# An antibody Fv against a GntR-type helix-turn-helix domain

The surface covered by this antibody Fv lay along one helix of an HTH gntR-type domain-containing protein and continued onto the neighbouring strand and loop. It mixed charged side chains with nonpolar footholds, including an isoleucine, a proline and the hydrocarbon stems of arginine and lysine.

Target sequence: MVPTEGNTVPPRYRYEQIADDLAERIASGEFAPGSKLPSRRELIEHYGVTEPVIDRAMQILRIKGITETLPGVGVFVAE

Starting design: VH: EVQLQQSGAELVKPGASVKLSCKASGYTFTDYFMHWVKQRPGRGLEWIGRINPYIGKTKYNEKFKSKATLTVDKPSSTAYMQLSSLTSEDSAVYYCARESDVPPEYFDYWGQGTTLTVSS VL: QAVVTQESALTTSPGETVTLTCRSSTGAVTAGNGANWVQEKPDHLFTGLIGGTSNRLPGVPARFSGSLIGNKAALTITGAQTEDEAIYFCALYYSSLWVFGGGTKLTVL

Structure prediction before any mutation:
């Protein structure tokens, strides 16, 4: 785990840290291309944050093309 | 204030191409997907496609894959739609519409529309 | 490709409750279709009303509500007003594309 505190690197918003962590987990193969990511509830529990923080992190992944969203179904790793 | 300002009306001949524009202001252009929609009298609305303005990736309604090409210019915060091989079936009002950035997904802001007339 | 069907026209009066519906040719409308409702007023003035089936956009009057009723998406206007006279479109999401209905012309007399 890379430290995210501001002592050696400028502080980042928590949602940016989460987006980076999920991107790394996807890139490492923890979640296969085309597979479904954990639910919003599961991600909230995992990262210990609120729903808006997870929603913002997931939108970063979506806009960067790392994930695709199927409304009402879930978020999937892009192919 | 979020605004989507579309280019002015176009009168073009069959077989030509046209490029319609949608200039965004009041928000970070690259953070929101942009959609394009066609409206003909008595035919309602047809979804043409969308573009991710950050990476340029597009998705199209199959009906429009050979007709429309969506692009963006990030520096000017402008989305474009090029329509090729125009016929009278392409005469319509065309709208850009922004998708919300977080769930639930909305068409939250719409441009004023661009009227395209294809006439010989 | 899926077809989305709406009433072509409805008439109501000020103060009445009116419900517009949105039916999918593929079966029951579900939350996964992310039903959107959009209002068109004269001279191509489009305003988003509802997304995600029931979520009102900021600034939309509380008399507008969205729901799922009888396998359809529904837009209910509780206490219709004369300025609600407009064309209302729904859109349903199908995997990778949106499909709009033909629109309902609401007349308020």
């Amino acid at each position: 785990m890379v430290p995210t505190e501001g002592n050696t690197v400028p502080p980042r918003y928590r949602y940016e840290q989460i987006a980076d962590d999920l991107a790394e987990r996807i890139a490492s193969g923890e979640f296969a291309p085309g597979s479904k990511l954990p639910s919003r509830r599961e991600l909230i529990e995992h990262y210990g944050v609120t729903e808006p923080v997870i929603d913002r992190a997931m939108q970063i992944l979506r806009i960067k093309g790392i994930t695709e969203t199927l409304p009402g179904v879930g978020v999937f790793v892009a192919e | 204030e979020v605004q989507l300002q579309q280019s002015g009306a176009e009168l073009v001949k069959p077989g030509a191409s046209v490029k319609l524009s949608c200039k965004a202001s009041g928000y970070t252009f690259t953070d929101y997907f942009m959609h394009w929609v066609k409206q003909r009298p008595g035919r309602g609305l047809e979804w043409i496609g969308r573009i991710n303005p950050y990476i340029g990736k597009t998705k199209y309604n199959e009906k429009f894959k050979s007709k429309a090409t969506l692009t963006v210019d990030k520096p000017s915060s402008t989305a474009y739609m090029q329509l090729s091989s125009l016929t009278s079936e392409d005469s319509a009002v065309y709208y850009c519409a922004r998708e919300s950035d977080v769930p639930p997904e909305y068409f939250d802001y719409w441009g004023q529309g661009t009227t395209l007339t294809v006439s010989s | 490709q899926a077809v989305v069907t709406q009433e072509s026209a409805l008439t109501t009066s000020p103060g009445e409750t009116v419900t517009l519906t949105c039916r999918s040719s593929t079966g029951a409308v579900t939350a996964g279709n992310g039903a959107n409702w959009v209002q068109e007023k004269p001279d191509h003035l489009f305003t988003g009303l509802i997304g995600g089936t029931s979520n009102r956009l900021p600034g939309v009057p509380a008399r507008f509500s969205g729901s799922l009723i009888g396998n359809k998406a529904a837009l209910t206007i509780t206490g219709a007003q004369t300025e609600d006279e407009a064309i209302y479109f729904c859109a349903l999401y199908y995997s990778s594309l949106w499909v709009f209905g033909g629109g309902t012309k609401l007349t308020v007399l």

Residues are numbered sequentially along each chain, and binder residues carry the prefix VH or VL. All structures and effects on binding described here were computed, not measured.

At the start, VH Phe33, Asn52, Tyr54 and Ile55 gathered around target Arg62, Ile63 and Lys64 at the end of the helix. Acidic CDR-H3 residues paired with target Arg56 and Arg62, while VL Tyr93 rested against target Leu70 and Pro71. Each variant was made from, and compared with, the best design so far, called the working design.

## The target helix and the loops around it

The first variant combined VH S100G and D101F in CDR-H3, and computed binding went up sharply. VH Asp101 had formed a salt bridge with target Arg56 and lain against Gln59; the phenylalanine packed against both. VH position 100 made no lasting contact in either form. VH Val102 and Pro104 gained contacts with target Pro52 and Asp55, respectively, while VH Lys59 lost its salt bridge to target Glu68 and VL Tyr93 left target Leu70. A ring may suit the long side chains of this helix better than an exposed ion pair does, although the two substitutions were not separated. Both entered the working design.

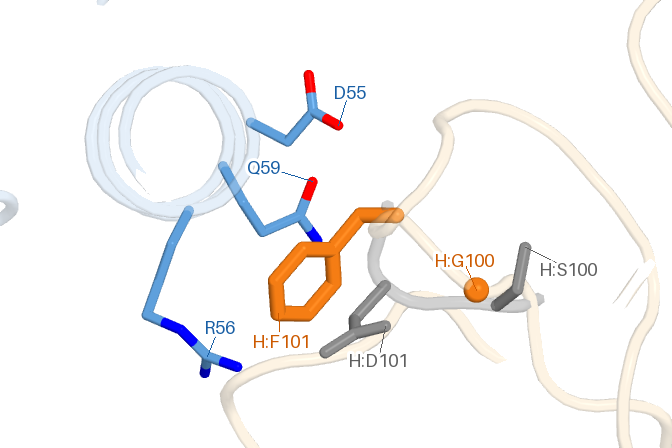
VH D101F and S100G are shown near target Asp55, Arg56 and Gln59, with old side chains gray, new ones orange and target residues blue. In every panel, a dashed line is a polar contact in that particular model; a bond that most other predictions lack is treated as absent in the text.

With VH N52W and I55W in CDR-H2, the next variant greatly underperformed in silico. VH Asn52 had packed against target Ile63 and hydrogen-bonded to its backbone, while VH Ile55 had only grazed the helix end. The variant could not be placed reliably, so crowding by two indoles and loss of the hydrogen bond remained conjectures.

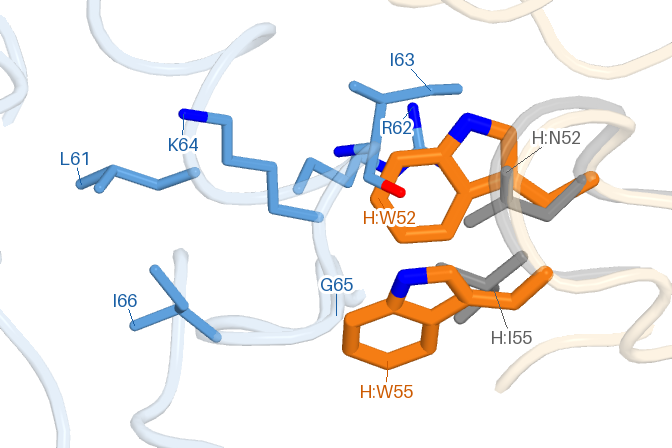
VH N52W and I55W are laid onto the earlier design's pose beside target Arg62, Ile63, Lys64 and Gly65.

Pairing VH F101D with E105I sent computed binding far down. The restored aspartate only brushed target Gln59 and Arg62, and VH Val102 and Pro104 lost their hold on the helix. VH Ile105 lay against target Thr69 and Pro71, as the glutamate had in the working design, and VL Trp98 gained contact with that proline. The lost packing pointed toward removal of the ring as the likelier cause.

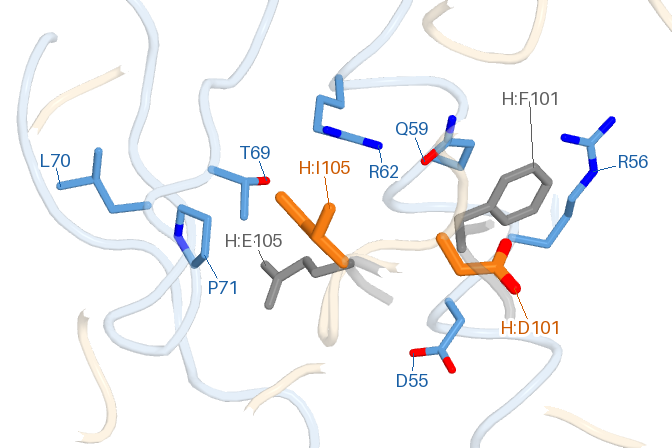
VH F101D and E105I appear with target Arg56, Gln59, Arg62, Thr69 and Pro71.

VH V102A alone left computed binding about level. The valine had touched target Pro52, whereas the alanine met Asp55, a target residue that also gained VH Phe101 and lost VH Pro104. These small exchanges may have balanced out. The working design kept valine.

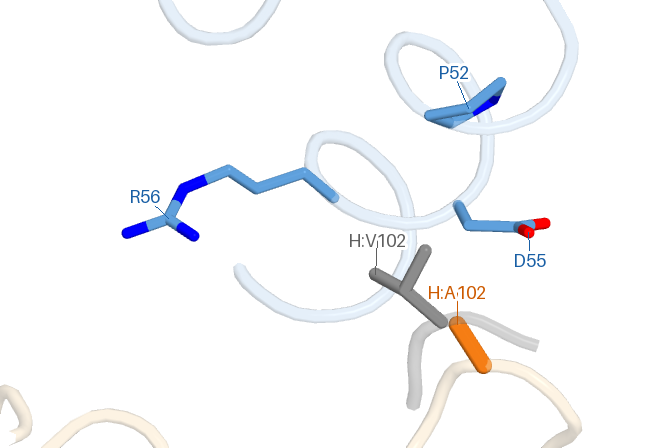
VH V102A is shown beside target Pro52, Asp55 and Arg56.

## CDR-H3 and the CDR-L1 edge

When VH F101D was joined by VL G32D, the variant underperformed by a wide margin in silico. Packing against target Arg56 and Gln59 dwindled to a glancing contact with Gln59, and VH Val102 and Pro104 again lost their partners. VL Asp32 reached target Val73, where glycine had skimmed Pro71 and Gly72. The recurring pattern suggested that VH Phe101 helped seat the neighbouring loop residues.

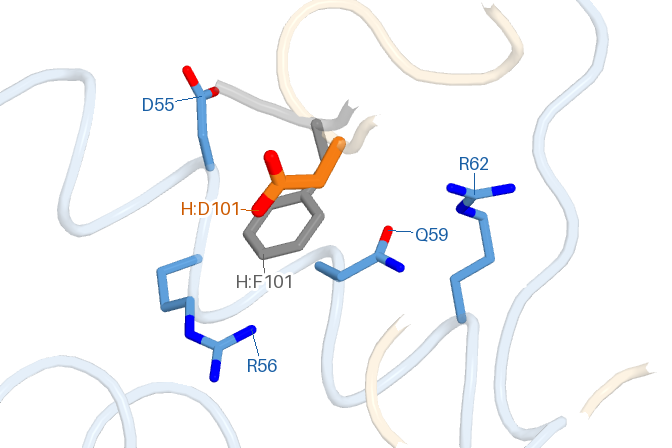
VH F101D is drawn with target Asp55, Arg56, Gln59 and Arg62.

VH E105V together with VL G32S made no appreciable difference to computed binding. The valine gave up the glutamate's contacts with target Thr69 and Pro71, but VH Tyr106 came to rest on that proline, perhaps compensating. VH Pro104 left target Asp55, and VL Ser32, like glycine, only skirted the target loop. Neither substitution was retained.

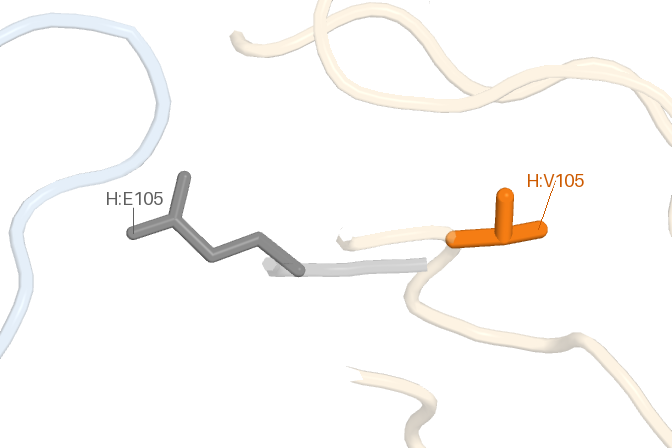
VH E105V is shown with the old binder laid onto the new pose and no target residue near enough to draw.

## The end of the helix

A variant carrying VH R50V and I55L outperformed the working design in silico. VH Arg50 had held a positive charge close to target Arg62; valine removed that charge and made no stable contact of its own. VH Leu55 packed against target Lys64, which isoleucine had merely grazed along with Ile63 and Gly65. Relief of repulsion, a better fit against the lysine, or both could have accounted for the gain. The pair was carried forward.

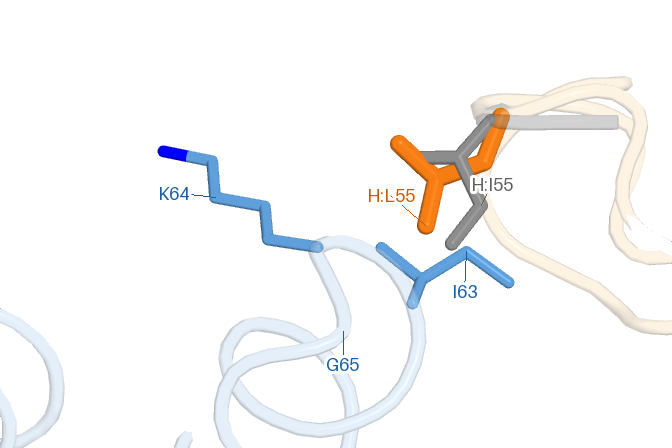
VH I55L appears beside target Ile63, Lys64 and Gly65.

After VH P53D, computed binding went down. The proline had made only marginal contact with target Ile63, and the aspartate made none that persisted. So small a contact explained little; proline may instead have helped shape CDR-H2.

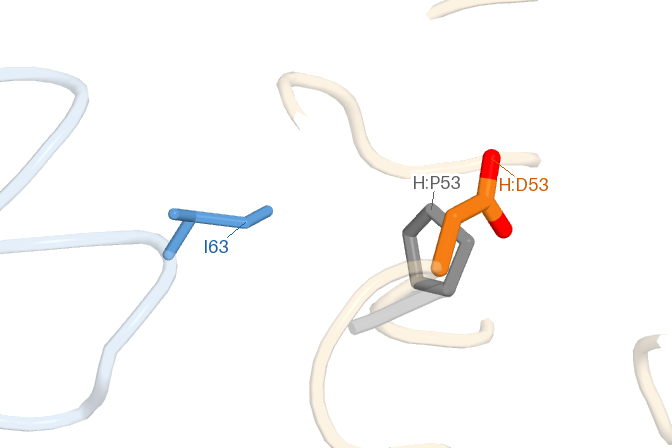
VH P53D is shown near target Ile63.

VH F33S and P103N together drove computed binding steeply down. In CDR-H1, VH Phe33 had covered target Arg62 and Ile63, whereas serine scarcely reached Ile63. VH position 103 traded a faint contact with target Asp55 for faint ones with Arg40, Thr69 and Val75, and VH Glu105 left target Pro71. Loss of the aromatic surface was a plausible cause, though it was not tested alone.

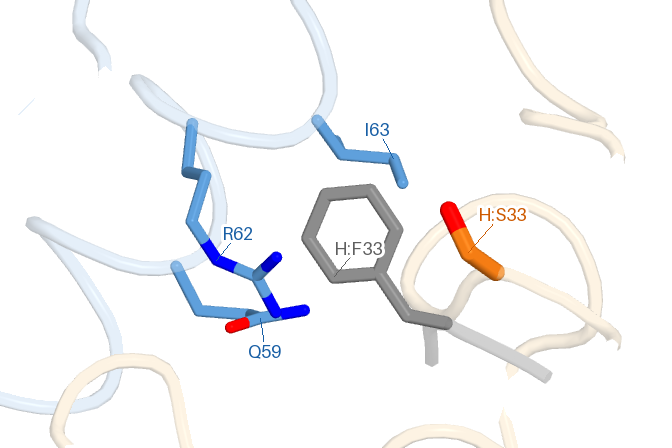
VH F33S is drawn with target Gln59, Arg62 and Ile63.

## The contacts at target Pro71 and Lys64

The combination of VH P104Y and VL Y93W underperformed in silico. VH Pro104 had rested on target Asp55, but tyrosine found no steady partner. VL Trp93 only brushed target Pro71, against which the original tyrosine had packed, and VH Glu105 also lost that proline. Both side chains grew, yet both made less contact.

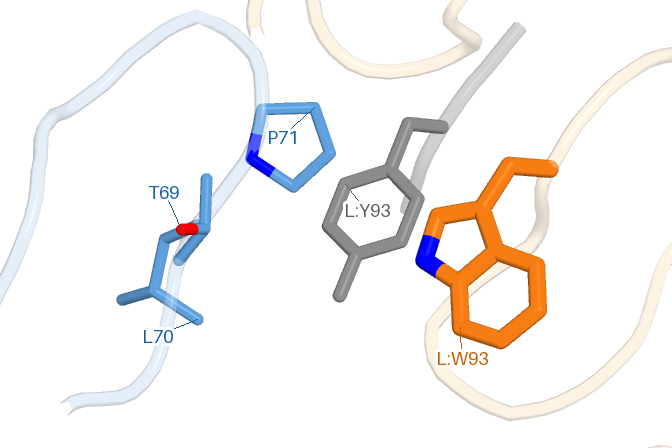
VL Y93W appears next to target Thr69, Leu70 and Pro71.

With VH L55V and VL Y93V, computed binding went down heavily. VH Val55 lost the leucine's packing against target Lys64 and only grazed Ile63, while VL Val93 no longer held target Pro71. Valine was probably too short at one or both sites.

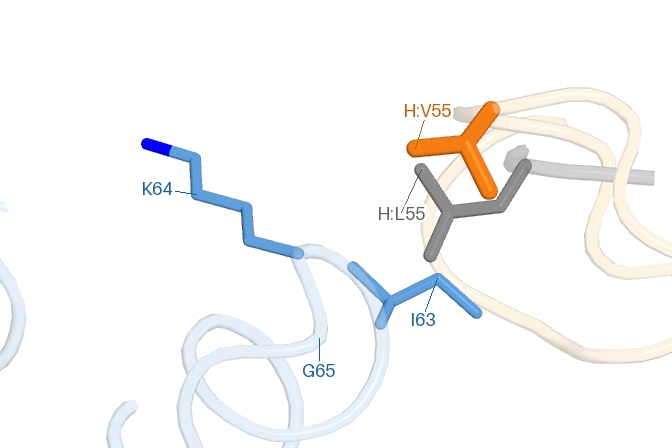
VH L55V is shown with target Ile63, Lys64 and Gly65.

The variant bearing VH L55F and VL G32S strongly underperformed in silico. Phenylalanine still lay against target Lys64, and serine stayed at the fringe of target Pro71 and Val73, so the contacts did not explain the drop. Because VL G32S had appeared in a neutral pair earlier, suspicion fell on the bulkier ring at VH position 55.

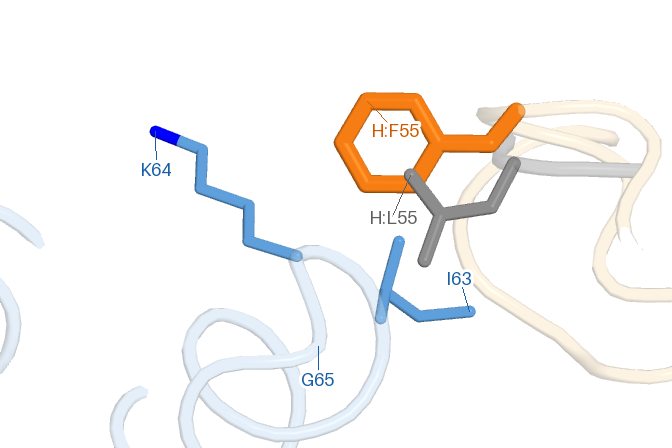
VH L55F is drawn beside target Ile63, Lys64 and Gly65.

## The helix face around target Asp55 and Gln59

On its own, VH P103Y brought computed binding down. Where proline had hardly met target Asp55, tyrosine packed against Arg40, Asp55, Met58 and Val75, but VH Leu55 lost target Lys64. Accommodating the ring may have shifted the Fv, buying local contact at the expense of the overall fit.

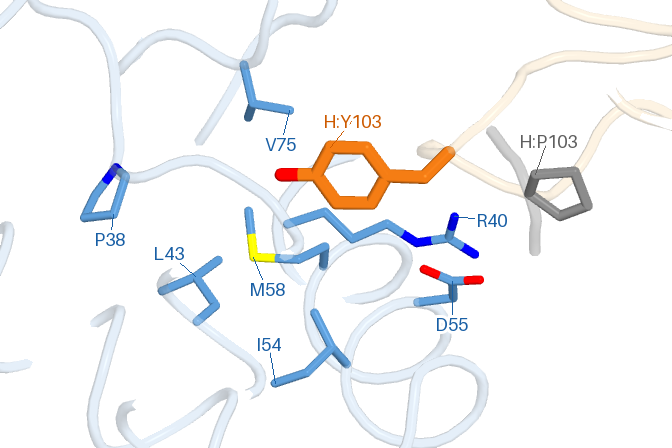
VH P103Y is shown among target Arg40, Asp55, Met58 and Val75, with the old binder laid onto the new pose.

VH F101D accompanied by V102P took computed binding a long way down. Both new residues touched target Gln59, but the former packing against Arg56 and Pro52 disappeared. Farther away, VH Tyr54, Leu55 and Glu105 lost target Ile63, Lys64 and Pro71, respectively. Every return to aspartate at VH position 101 had thus accompanied a large predicted loss, though always alongside another substitution.

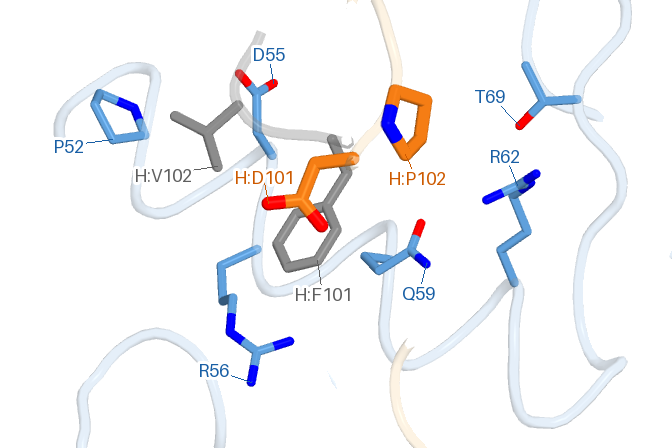
VH F101D and V102P appear with target Pro52, Asp55, Arg56 and Gln59.

Combining VH D31N with L55F gave a variant that underperformed severely in silico. VH Asp31 had made a salt bridge with target Arg56 and a backbone hydrogen bond to Gln59, while VH Leu55 had lain against target Lys64. No dependable arrangement emerged for the variant. Neutralizing the aspartate would remove an ion pair, but phenylalanine at VH position 55 was already suspect.

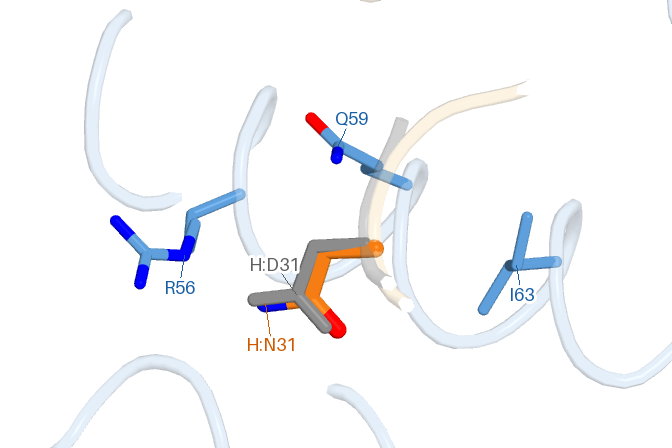
VH D31N is drawn near target Arg56, Gln59 and Ile63.

## CDR-L1 and the target loop

With VL G34S alone, computed binding went up. Glycine had only skimmed target Pro71, whereas serine packed against it. The small side chain presumably filled space beside the proline ring, and the substitution was kept.

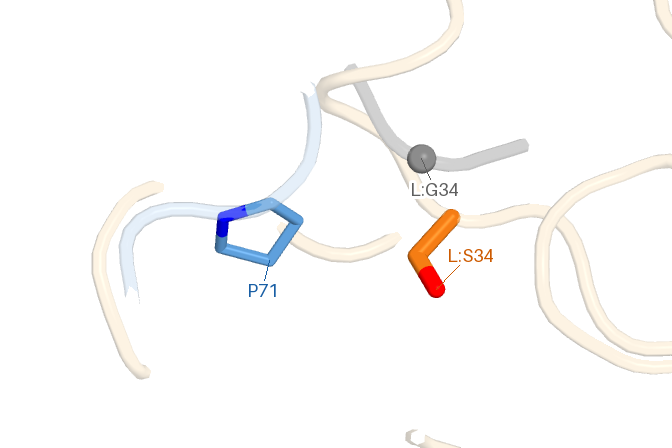
VL G34S is shown beside target Pro71.

## The whole interface

The best design carried VH R50V, I55L, S100G and D101F with VL G34S. It far outperformed the starting design in silico, and its interface was predicted with confidence.

Final design: VH: EVQLQQSGAELVKPGASVKLSCKASGYTFTDYFMHWVKQRPGRGLEWIGVINPYLGKTKYNEKFKSKATLTVDKPSSTAYMQLSSLTSEDSAVYYCAREGFVPPEYFDYWGQGTTLTVSS VL: QAVVTQESALTTSPGETVTLTCRSSTGAVTAGNSANWVQEKPDHLFTGLIGGTSNRLPGVPARFSGSLIGNKAALTITGAQTEDEAIYFCALYYSSLWVFGGGTKLTVL

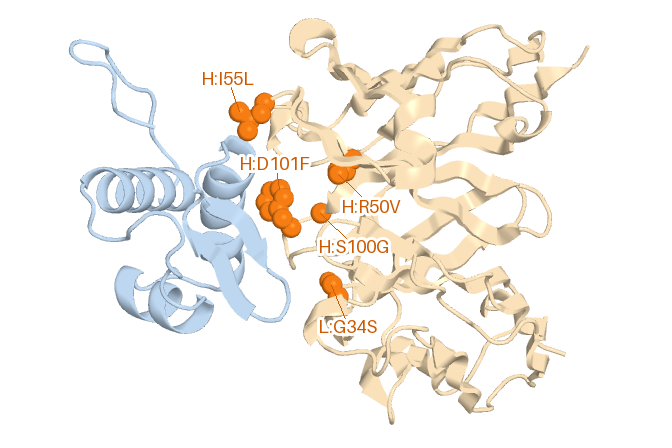
The final complex is shown with the target pale blue, the binder pale orange and side chains that differ from the start as orange spheres.

Along the target helix, the predictions favored aromatic packing: VH Phe101, introduced with Gly100, against target Arg56 and Gln59, and VH Phe33 against target Arg62 and Ile63. At the helix end, they favored a medium-sized leucine at VH position 55 against target Lys64, paired with an uncharged residue at VH position 50. The best design also preserved the salt bridge from VH Glu99 to target Arg62, hydrogen bonds from VH Asp31 and Asn52 to target Gln59 and Ile63, and the packing of VH Tyr54. Target Pro71 was best served by the ring of VL Tyr93 and the small side chain of VL Ser34.

VH positions 102 and 105 appeared to tolerate alanine and valine, respectively. The predictions argued against replacing VH Pro53 with aspartate or VH Pro103 with tyrosine. On the less direct evidence of paired substitutions, they also discouraged removing the VH phenylalanines, putting bulky rings at VH positions 52, 55 or 104, shortening VH Leu55, and exchanging VL Tyr93 for valine or tryptophan.